Q: The target is large ribosomal subunit protein uL23 from Verrucomicrobiota, with this sequence: MNEPFDHLQTVLLTEKATLLSEKENQYVFRVAPRANKLEIKRAVEVLFKKTVVNVNTANFAGKKKRERTASFGRRANWKKAIVTLKEGEKLDLV

The starting antibody Fv, numbered sequentially along each chain, is: VH: EVQLVESGGGLVQPGGSLRLSCAASGFDIDDYHMTWVRQAPGKGLEWIGYINAFDGSTYYASWAKSRSTISRDTSKNTVYLQMGSLRAEDMAVYYCARLSLLPGIGITAWGQGTTVTVSS VL: AIRMTQSPSSFSASTGDRVTITCQASESIGNALSWYQQKPGKAPKLLIYYADTLQSGVPSRFSGSGSGTDFTLTISSLQPEDFATYYCAQSLSSESPLVVFGGGTKVEIK

Co-folded model of the target and the binder:
């Protein structure tokens, strides 16, 4: 349960996320709800061998998960991470 | 600990169908994408399709699309594969697996597989 | 669709040998390649991802290299537990099918 890819659930490729990667060298991920900024930073650095200079996170309401139970510590919410790489480094996500 | 346990294999007739189950533990299937892969006896690995954890959408290899359905029951933490119009070439071990869509990561956990035998 | 070609399809080797397995993509896939090990009667397991990053718990005698179209898996000193079949796979989220396996390379005891 401690693999780097356990913390990063997917990359977000929305129009806004694509612009961030092109203009700001920032990459947007959906991450595990329990992942903290340090775990997210380490995950990106290990998986892609890049240098992360900043991680910002935000929590969002999950509207598509009607059967999730709060009694097991699982929320309908999801967590977004915006990861900034060192200048001159980029992720080849596609 | 991540575990994936497939079931529902066995002997089927040509033209018949299968319904396989994959019980996941150690993670929620609505947090991580799930996929099915098969392997015919003495042959290589063949990707079948996947189900998206977040919206339940599915996508299949072109050969599988017309006769395969991947579905899930999130309340049971279980993924299913249904396949119809079975032929001899469908004889294989069928694996349930956890899929990452991050480029180059691939399949991060595999079940033990369940065997489907197609006989005349 | 991208095709993945592995070579050789099989070979015999002795404990202690240096083993090299190659994988070629029909078009560039950048670093979007993973390697899997499958022992007889067992499920595959992830060995190397993103072309050259070892999965946790994988011995350092394993290494991956390459990018673009040509990739190599190397075992620096073959051990008894390494006799297995090895598969490469491309996993680009923008391609169809999403995962394309190579044909496999069987490493047999001499």
């Amino acid at each position: 349960m401690n693999e780097p890819f356990d913390h990063l659930q997917t990359v977000l490729l929305t129009e806004k996320a694509t612009l961030l990667s092109e203009k700001e060298n920032q990459y947007v991920f959906r991450v595990a709800p329990r992942a903290n900024k340090l775990e997210i930073k380490r995950a990106v650095e290990v998986l892609f061998k890049k240098t992360v200079v900043n991680v910002n996170t935000a929590n969002f309401a999950g509207k598509k998960k009607r059967e999730r139970t709060a009694s097991f510590g699982r929320r309908a919410n999801w967590k977004k991470a915006i990861v900034t790489l060192k200048e001159g480094e980029k992720l080849d996500l596609v | 600990e991540v575990q994936l346990v497939e079931s529902g294999g066995g002997l089927v007739q040509p033209g018949g169908s299968l319904r396989l189950s994959c019980a996941a533990s150690g993670f929620d299937i609505d947090d991580y994408h799930m996929t099915w892969v098969r392997q015919a006896p003495g042959k290589g690995l063949e990707w079948i399709g996947y189900i998206n954890a977040f919206d339940g959408s599915t996508y299949y290899a072109s050969w599988a699309k017309s006769r395969s359905t991947i579905s899930r029951d999130t309340s049971k933490n279980t993924v299913y594969l249904q396949m119809g119009s079975l032929r001899a070439e469908d004889m294989a071990v069928y694996y349930c697996a956890r899929l990452s869509l991050l480029p180059g990561i691939g399949i991060t956990a595999w079940g033990q597989g369940t065997t489907v035998t197609v006989s005349s | 669709a991208i095709r993945m070609t592995q070579s050789p399809s099989s070979f015999s080797a002795s404990t202690g040998d240096r083993v090299t397995i190659t994988c070629q993509a029909s078009e560039s896939i950048g670093n979007a390649l993973s390697w899997y090990q499958q022992k007889p009667g067992k499920a595959p397991k992830l060995l190397i991802y993103y072309a050259d990053t070892l999965q946790s718990g994988v011995p350092s005698r394993f290494s991956g290299s390459g990018s673009g179209t040509d990739f190599t898996l190397t075992i620096s000193s073959l051990q008894p537990e390494d006799f297995a079949t090895y598969y490469c796979a491309q996993s680009l989220s923008s391609e169809s099918p999403l995962v394309v396996f190579g044909g496999g390379t069987k490493v047999e005891i001499k």

A: Every structure and binding effect described here is computed, not measured.

Q: The first step changes heavy phenylalanine 54 to methionine and heavy arginine 98 to leucine. Should this be considered a downgrade from the start?

A: Yes, a predicted downgrade, and the variant has no reliable pose. In the starting design, heavy Phe54 in CDR-H2 rests against target Thr10 and Arg30, while heavy Arg98 in CDR-H3 forms a salt bridge with target Asp6. Leucine cannot pair with that charge, but either mutation could be responsible.

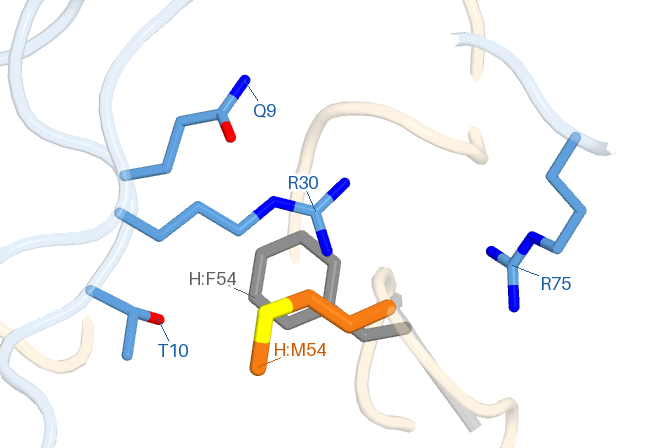
Heavy phenylalanine 54 to methionine near target Thr10 and Arg30, with the old side chain gray, the new one orange and target residues blue. Only one of the repeated predictions is pictured each time, with dashes for its possible hydrogen bonds; the text follows the consensus of the predictions, so the two can differ.

Q: Should I expect heavy aspartate 30 to glutamate, serine 100 to valine and threonine 108 to valine to leave binding intact, or change it?

A: Change it for the better, by prediction. Heavy Val100 meets target Phe5 where serine had no steady contact, and heavy Val108 keeps threonine's contact with that ring. Nonpolar side chains plausibly suit it better than hydroxyls. Heavy Glu30 only grazes target Lys65 and Arg74. Elsewhere, heavy Val2 and Phe27 reach target Met1, while light Leu46 leaves target Phe5. All three mutations carry forward into the running best.

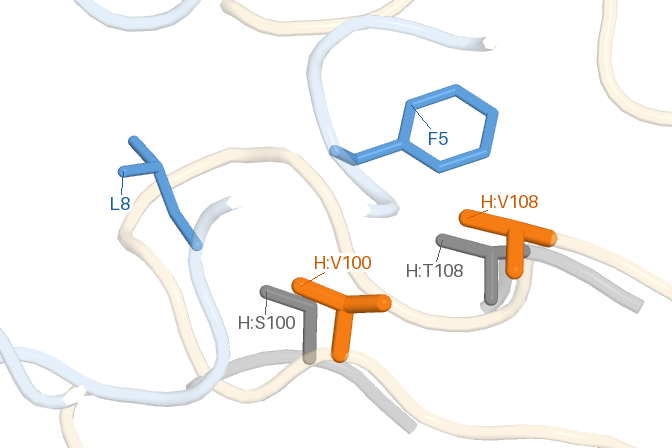
Heavy serine 100 to valine and threonine 108 to valine, with target Phe5 and Leu8.

Q: State whether heavy leucine 102 to phenylalanine with heavy proline 103 to methionine is favourable or unfavourable.

A: Strongly favourable in the prediction. At this CDR-H3 position, leucine touches target Leu8, Thr10 and Phe48; phenylalanine adds Gln9, Val11, Phe29 and Leu47. Heavy Met103 keeps proline's contact with target Leu93 and adds Phe48. The pose shifts, and light Tyr49 gains a hydrogen bond to target Glu3. Fuller coverage of a largely hydrophobic patch probably helps, though the credit cannot be divided. Both mutations join the running best.

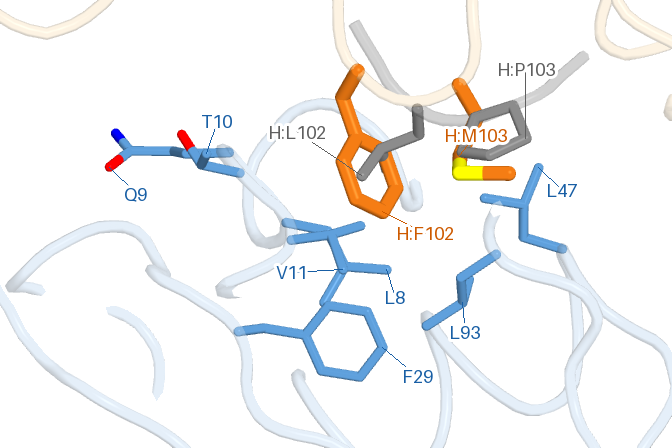
Heavy leucine 102 to phenylalanine and proline 103 to methionine, with target Leu8, Phe29, Leu47 and Leu93.

Q: Is binding lost with heavy glutamate 30 to aspartate, heavy phenylalanine 54 to leucine and light alanine 32 to serine?

A: Yes, predicted binding declines sharply. Heavy Leu54 keeps target Arg30 and makes a backbone hydrogen bond to Arg75, but loses the ring's contact with Gln9. Light Tyr50 also leaves target Phe48. Heavy position 30 stays marginal and light position 32 makes no steady contact, so the missing ring is the leading suspect.

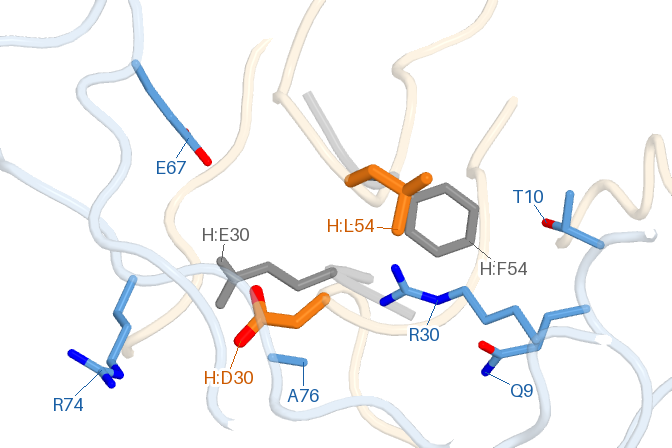
Heavy phenylalanine 54 to leucine and glutamate 30 to aspartate, with target Gln9, Arg30 and Arg74.

Q: Are heavy glycine 56 to glutamine, heavy valine 100 to tyrosine and light glutamine 55 to threonine a downgrade from the running best?

A: Yes, a predicted downgrade, despite new hydrogen bonds from heavy Gln56 to target Lys65 and from heavy Tyr100 to the backbone of target Leu8. The pose moves, heavy Phe102 loses target Leu8 and Gln9, and light Thr55 only brushes target Glu3, which glutamine lay against. The bulky tyrosine may be displacing its neighbour.

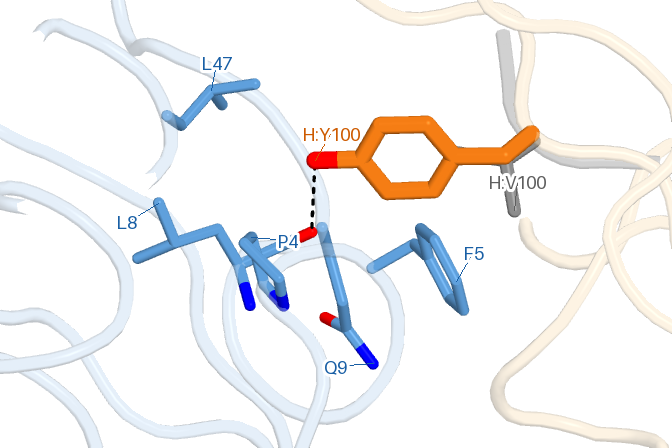
Heavy valine 100 to tyrosine, with target Phe5, Leu8 and Gln9.

Q: Should I expect heavy phenylalanine 54 to leucine with light aspartate 52 to asparagine to leave binding intact?

A: No, predicted binding is much worse. Heavy Leu54 loses target Gln9 and hardly reaches Arg30. In CDR-L2, neutral asparagine gives up the salt bridge from light Asp52 to target Lys49. Heavy Asp31 also loses its backbone hydrogen bond to target Gln9. Both mutations may contribute.

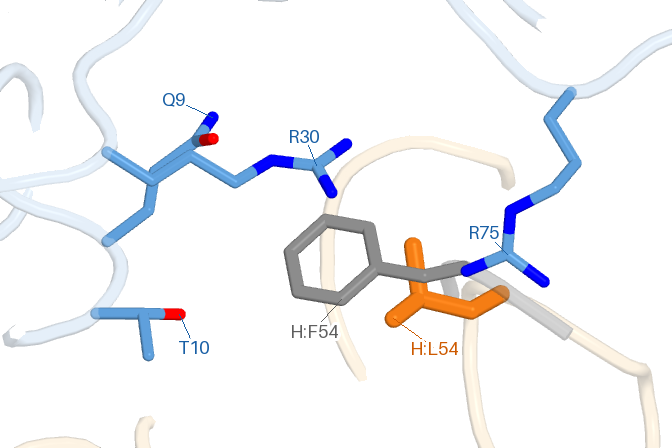
Heavy phenylalanine 54 to leucine, with target Gln9, Arg30 and Arg75.

Q: Is heavy phenylalanine 54 to tyrosine with light tyrosine 49 to threonine favourable or unfavourable?

A: Strongly unfavourable as modelled, with no dependable pose. Light Tyr49, a framework residue, lies against target Phe5 and Leu47 and hydrogen-bonds to Glu3; threonine is probably too short to do all that. Tyrosine keeps a ring at heavy position 54, but its hydroxyl's effect cannot be judged separately.

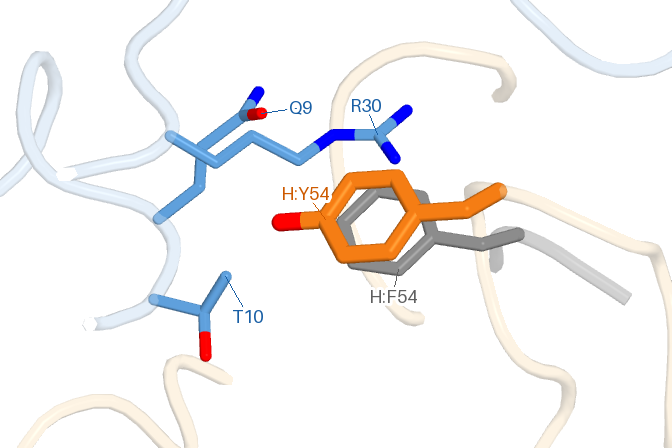
Heavy phenylalanine 54 to tyrosine, with target Gln9, Thr10 and Arg30.

Q: Is binding lost with heavy phenylalanine 54 to leucine and heavy phenylalanine 102 to tryptophan?

A: Yes, predicted binding falls steeply, and the pose is uncertain. Tryptophan may be too large for the site heavy Phe102 occupies among target Leu8, Val11 and Phe29. However, heavy Leu54 also appears in earlier large declines, so tryptophan cannot be singled out.

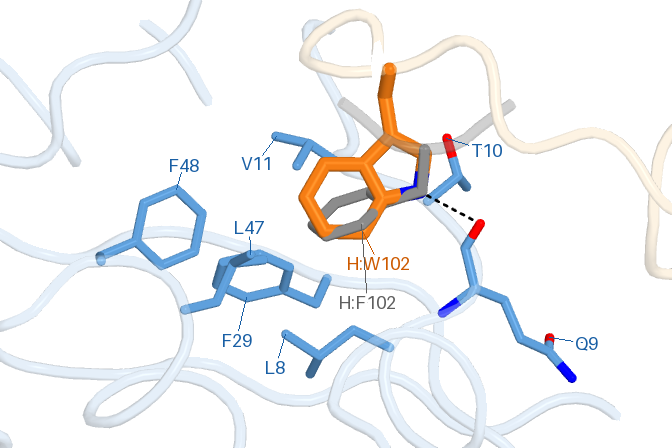
Heavy phenylalanine 102 to tryptophan, with target Leu8, Val11, Phe29 and Phe48.

Q: Should heavy arginine 98 to tryptophan, heavy isoleucine 105 to phenylalanine and light threonine 53 to tyrosine be considered a downgrade?

A: Yes, a large predicted downgrade, without a trustworthy pose. The charge facing target Asp6 is removed. Rings also replace heavy Ile105, which sits against target Phe5 and Leu47, and light Thr53, which skims target Val46, Leu47 and Lys49. Lost charge pairing and crowding are both plausible causes.

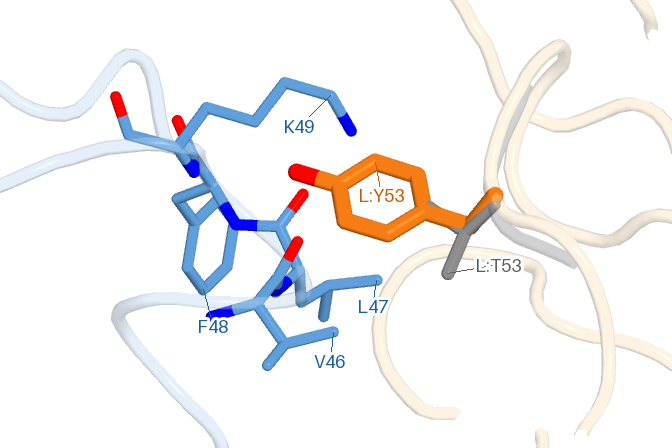
Light threonine 53 to tyrosine, laid onto the earlier design's pose, with target Val46, Leu47 and Lys49.

Q: Should I expect heavy tyrosine 32 to histidine, heavy glycine 56 to valine and light tyrosine 50 to valine to change binding?

A: Yes, for the worse in the prediction. Heavy Tyr32 in CDR-H1 contacts target Met1 and Asp6 and hydrogen-bonds to the Asp6 backbone, whereas histidine just grazes Met1. Light Tyr50 covers target Leu47 and Phe48, whereas valine scarcely reaches Leu47. Heavy Val56 gains target Glu67, apparently too little to compensate.

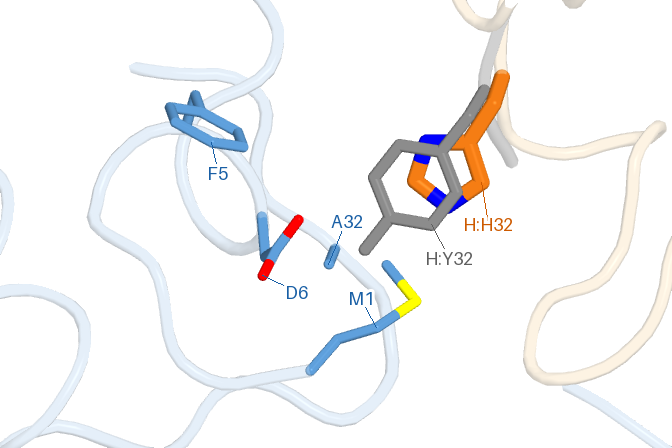
Heavy tyrosine 32 to histidine, with target Met1 and Asp6.

Q: State whether heavy aspartate 28 to tyrosine with heavy glycine 56 to asparagine is favourable or unfavourable.

A: Neither; the prediction looks neutral. Heavy position 28 trades a glancing contact with target Arg74 for packing against Arg34, and heavy Asn56, like glycine, has no steady partner. These positions seem peripheral, and neither mutation is kept.

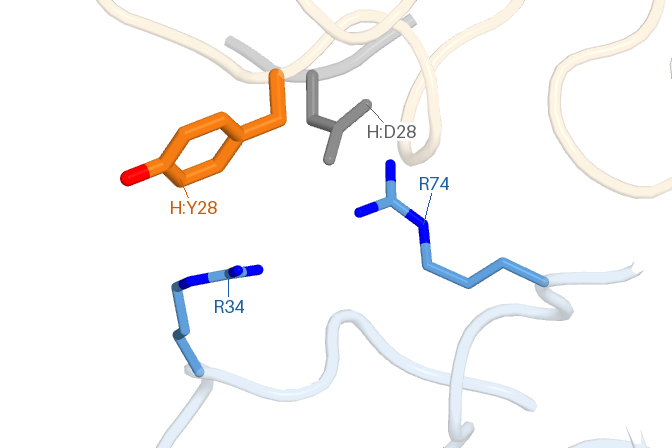
Heavy aspartate 28 to tyrosine, with target Arg34 and Arg74.

Q: Is binding lost with heavy phenylalanine 102 to valine, light tyrosine 49 to isoleucine and light serine 56 to threonine?

A: Yes, predicted binding declines. Heavy Val102 no longer reaches target Val11, Leu47 or Phe48. Light Ile49 keeps target Leu47 but loses Phe5 and Glu3, while light Thr56 keeps the side-chain hydrogen bond to target Glu3 without the backbone one. Heavy Val100 and Ile105 also leave target Phe5, suggesting that the hydrophobic core loosens.

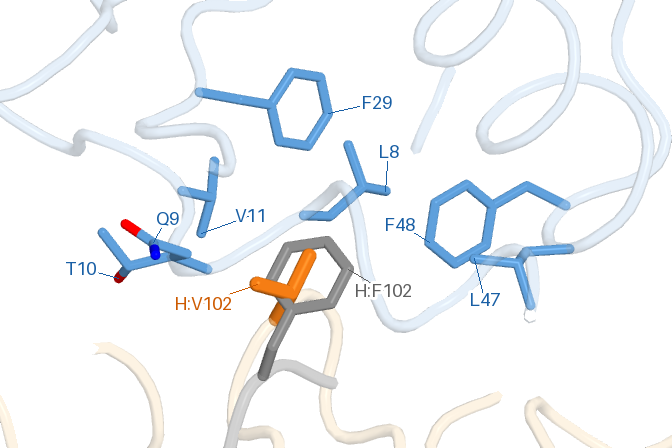
Heavy phenylalanine 102 to valine, with target Val11, Phe29, Leu47 and Phe48.

Q: Is heavy phenylalanine 102 to leucine with heavy isoleucine 105 to leucine a downgrade from the running best?

A: No, essentially a lateral move in the prediction. Heavy Leu102 holds target Leu8, Thr10, Phe29 and Phe48, and heavy Leu105 holds target Phe5, though both lose Leu47. Light Tyr49 also loses its bond to target Glu3. The contacts don't explain why this costs so little. A ring at heavy position 102 appears dispensable here, hinting that heavy Met103 matters to the earlier gain. The running best is unchanged.

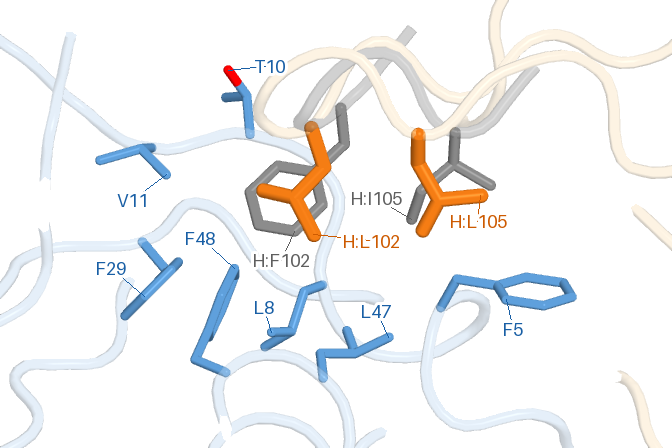
Heavy phenylalanine 102 to leucine and isoleucine 105 to leucine, with target Phe5, Leu8, Phe29 and Phe48.

Q: Should I expect heavy arginine 98 to leucine with light serine 56 to methionine to leave binding intact?

A: No, it is predicted to become much worse. Heavy Leu98 has no steady contact in place of the salt bridge to target Asp6, and heavy Tyr32 loses its packing against target Met1 and Asp6. Light Met56 reaches target Met1 and Asn2 but gives up serine's side-chain hydrogen bond to Glu3. Polar partners for both acidic residues disappear, which may explain the drop.

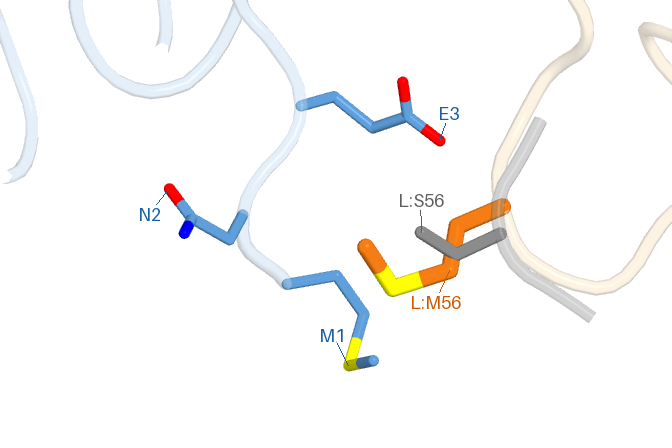
Light serine 56 to methionine, with target Met1, Asn2 and Glu3.

Q: Is heavy tyrosine 32 to phenylalanine with heavy aspartate 55 to threonine favourable or unfavourable?

A: Unfavourable, as computed. Heavy Phe32 still touches target Asp6 but lacks the hydroxyl to bond with its backbone, and both it and heavy Phe27 lose target Met1. Heavy Thr55 gives up only a faint contact with target Lys65, making the hydroxyl the likelier cause.

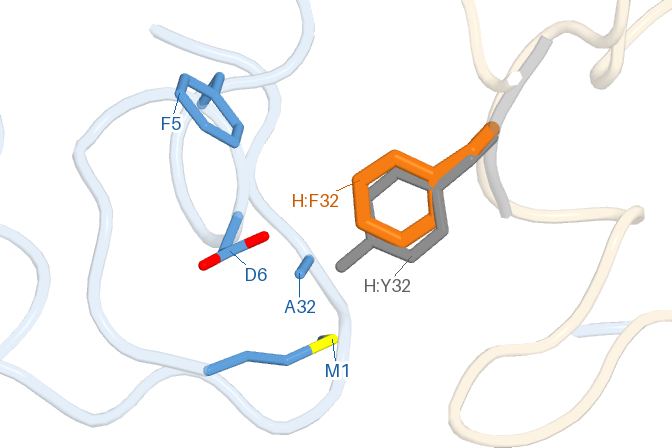
Heavy tyrosine 32 to phenylalanine, with target Met1 and Asp6.

Q: Is binding lost with heavy phenylalanine 102 to tyrosine and light tyrosine 49 to serine?

A: Yes, predicted binding declines sharply, and no pose is convincing. Heavy Tyr102 would bring a hydroxyl to a mostly nonpolar site, while light Ser49 lacks the ring that covers target Phe5 and Leu47. Either could be costly.

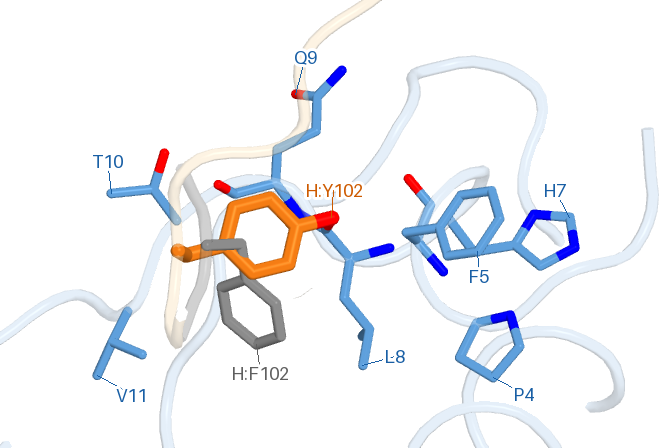
Heavy phenylalanine 102 to tyrosine, laid onto the earlier design's pose, with target Phe5, Leu8 and Val11.

Q: Should heavy tyrosine 32 to phenylalanine with light tyrosine 50 to threonine be considered a downgrade?

A: Yes, a predicted downgrade. Heavy Phe32 retains target Met1 and Asp6 this time but again lacks the hydrogen bond. Light Thr50 loses the ring's contacts with target Leu47 and Phe48. The pose shifts, heavy Met103 leaves target Leu93, and hydrogen bonds to target Glu3 break. Both tyrosines may help position the antibody.

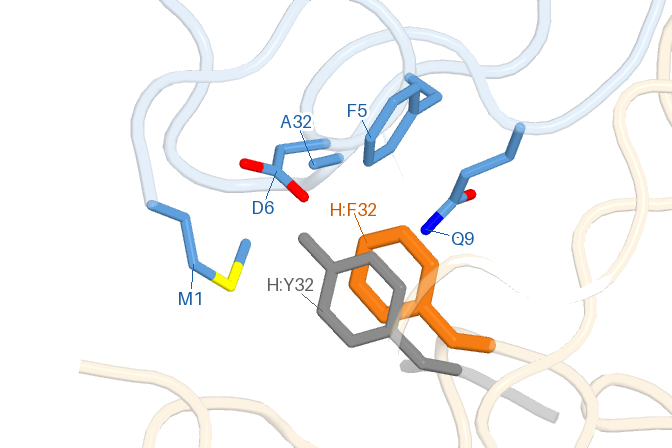
Heavy tyrosine 32 to phenylalanine, with target Met1, Asp6 and Gln9.

Q: Should I expect heavy aspartate 55 to glutamate, arginine 98 to lysine and phenylalanine 102 to tyrosine to leave binding intact, or change it?

A: Change it, much for the worse in the prediction. Heavy Lys98 preserves the salt bridge to target Asp6, and heavy position 55 stays marginal. In a shifted pose, heavy Tyr102 hydrogen-bonds to the backbone of target Phe5 but leaves Val11, Phe29 and Phe48, and heavy Met103 loses target Leu93. The hydroxyl may draw the ring out of its hydrophobic site, though lysine is not cleared.

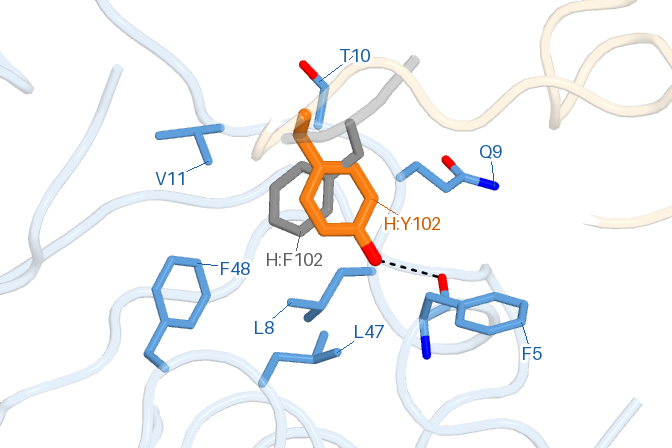
Heavy phenylalanine 102 to tyrosine, with target Phe5, Val11 and Phe48.

Q: Which design is best overall?

A: The one from the third step, carrying heavy Glu30, Val100, Phe102, Met103 and Val108. It has a confidently modelled interface and is predicted to bind far better than the start. Its sequence is: VH: EVQLVESGGGLVQPGGSLRLSCAASGFDIEDYHMTWVRQAPGKGLEWIGYINAFDGSTYYASWAKSRSTISRDTSKNTVYLQMGSLRAEDMAVYYCARLVLFMGIGIVAWGQGTTVTVSS VL: AIRMTQSPSSFSASTGDRVTITCQASESIGNALSWYQQKPGKAPKLLIYYADTLQSGVPSRFSGSGSGTDFTLTISSLQPEDFATYYCAQSLSSESPLVVFGGGTKVEIK

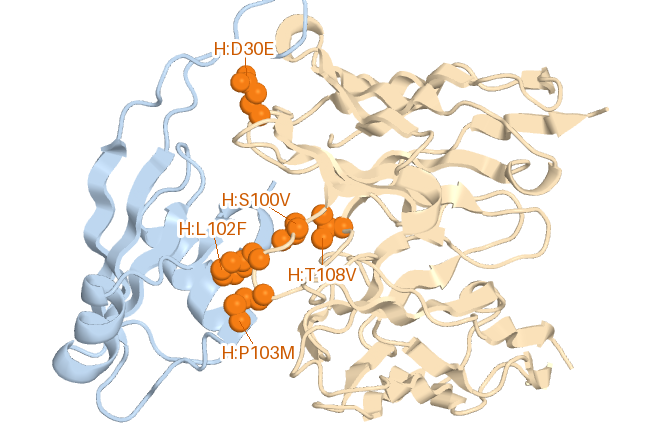
The final complex, with the target pale blue, the binder pale orange and side chains that differ from the start as orange spheres.

Q: What does this target want from a binder?

A: The predictions favour a nonpolar CDR-H3 core. That means valines at heavy 100 and 108 and isoleucine or leucine at heavy 105 around target Phe5, phenylalanine or leucine at heavy 102 against target Leu8, Phe29 and Phe48, and methionine at heavy 103 reaching target Leu93.

Around that core, they favour heavy Phe54 against target Gln9 and Arg30, and light Tyr49 and Tyr50 over the target's Phe5, Leu47 and Phe48 patch. The preferred polar anchors are heavy Arg98 and Tyr32 at target Asp6, light Asp52 at target Lys49, and light Ser56 at target Glu3.

They disfavour shrinking those surrounding rings, removing the salt bridges or the heavy Tyr32 hydroxyl, and placing tyrosine at heavy 100 or tyrosine, tryptophan or valine at heavy 102. Because every step combines mutations, each single-position preference remains an inference.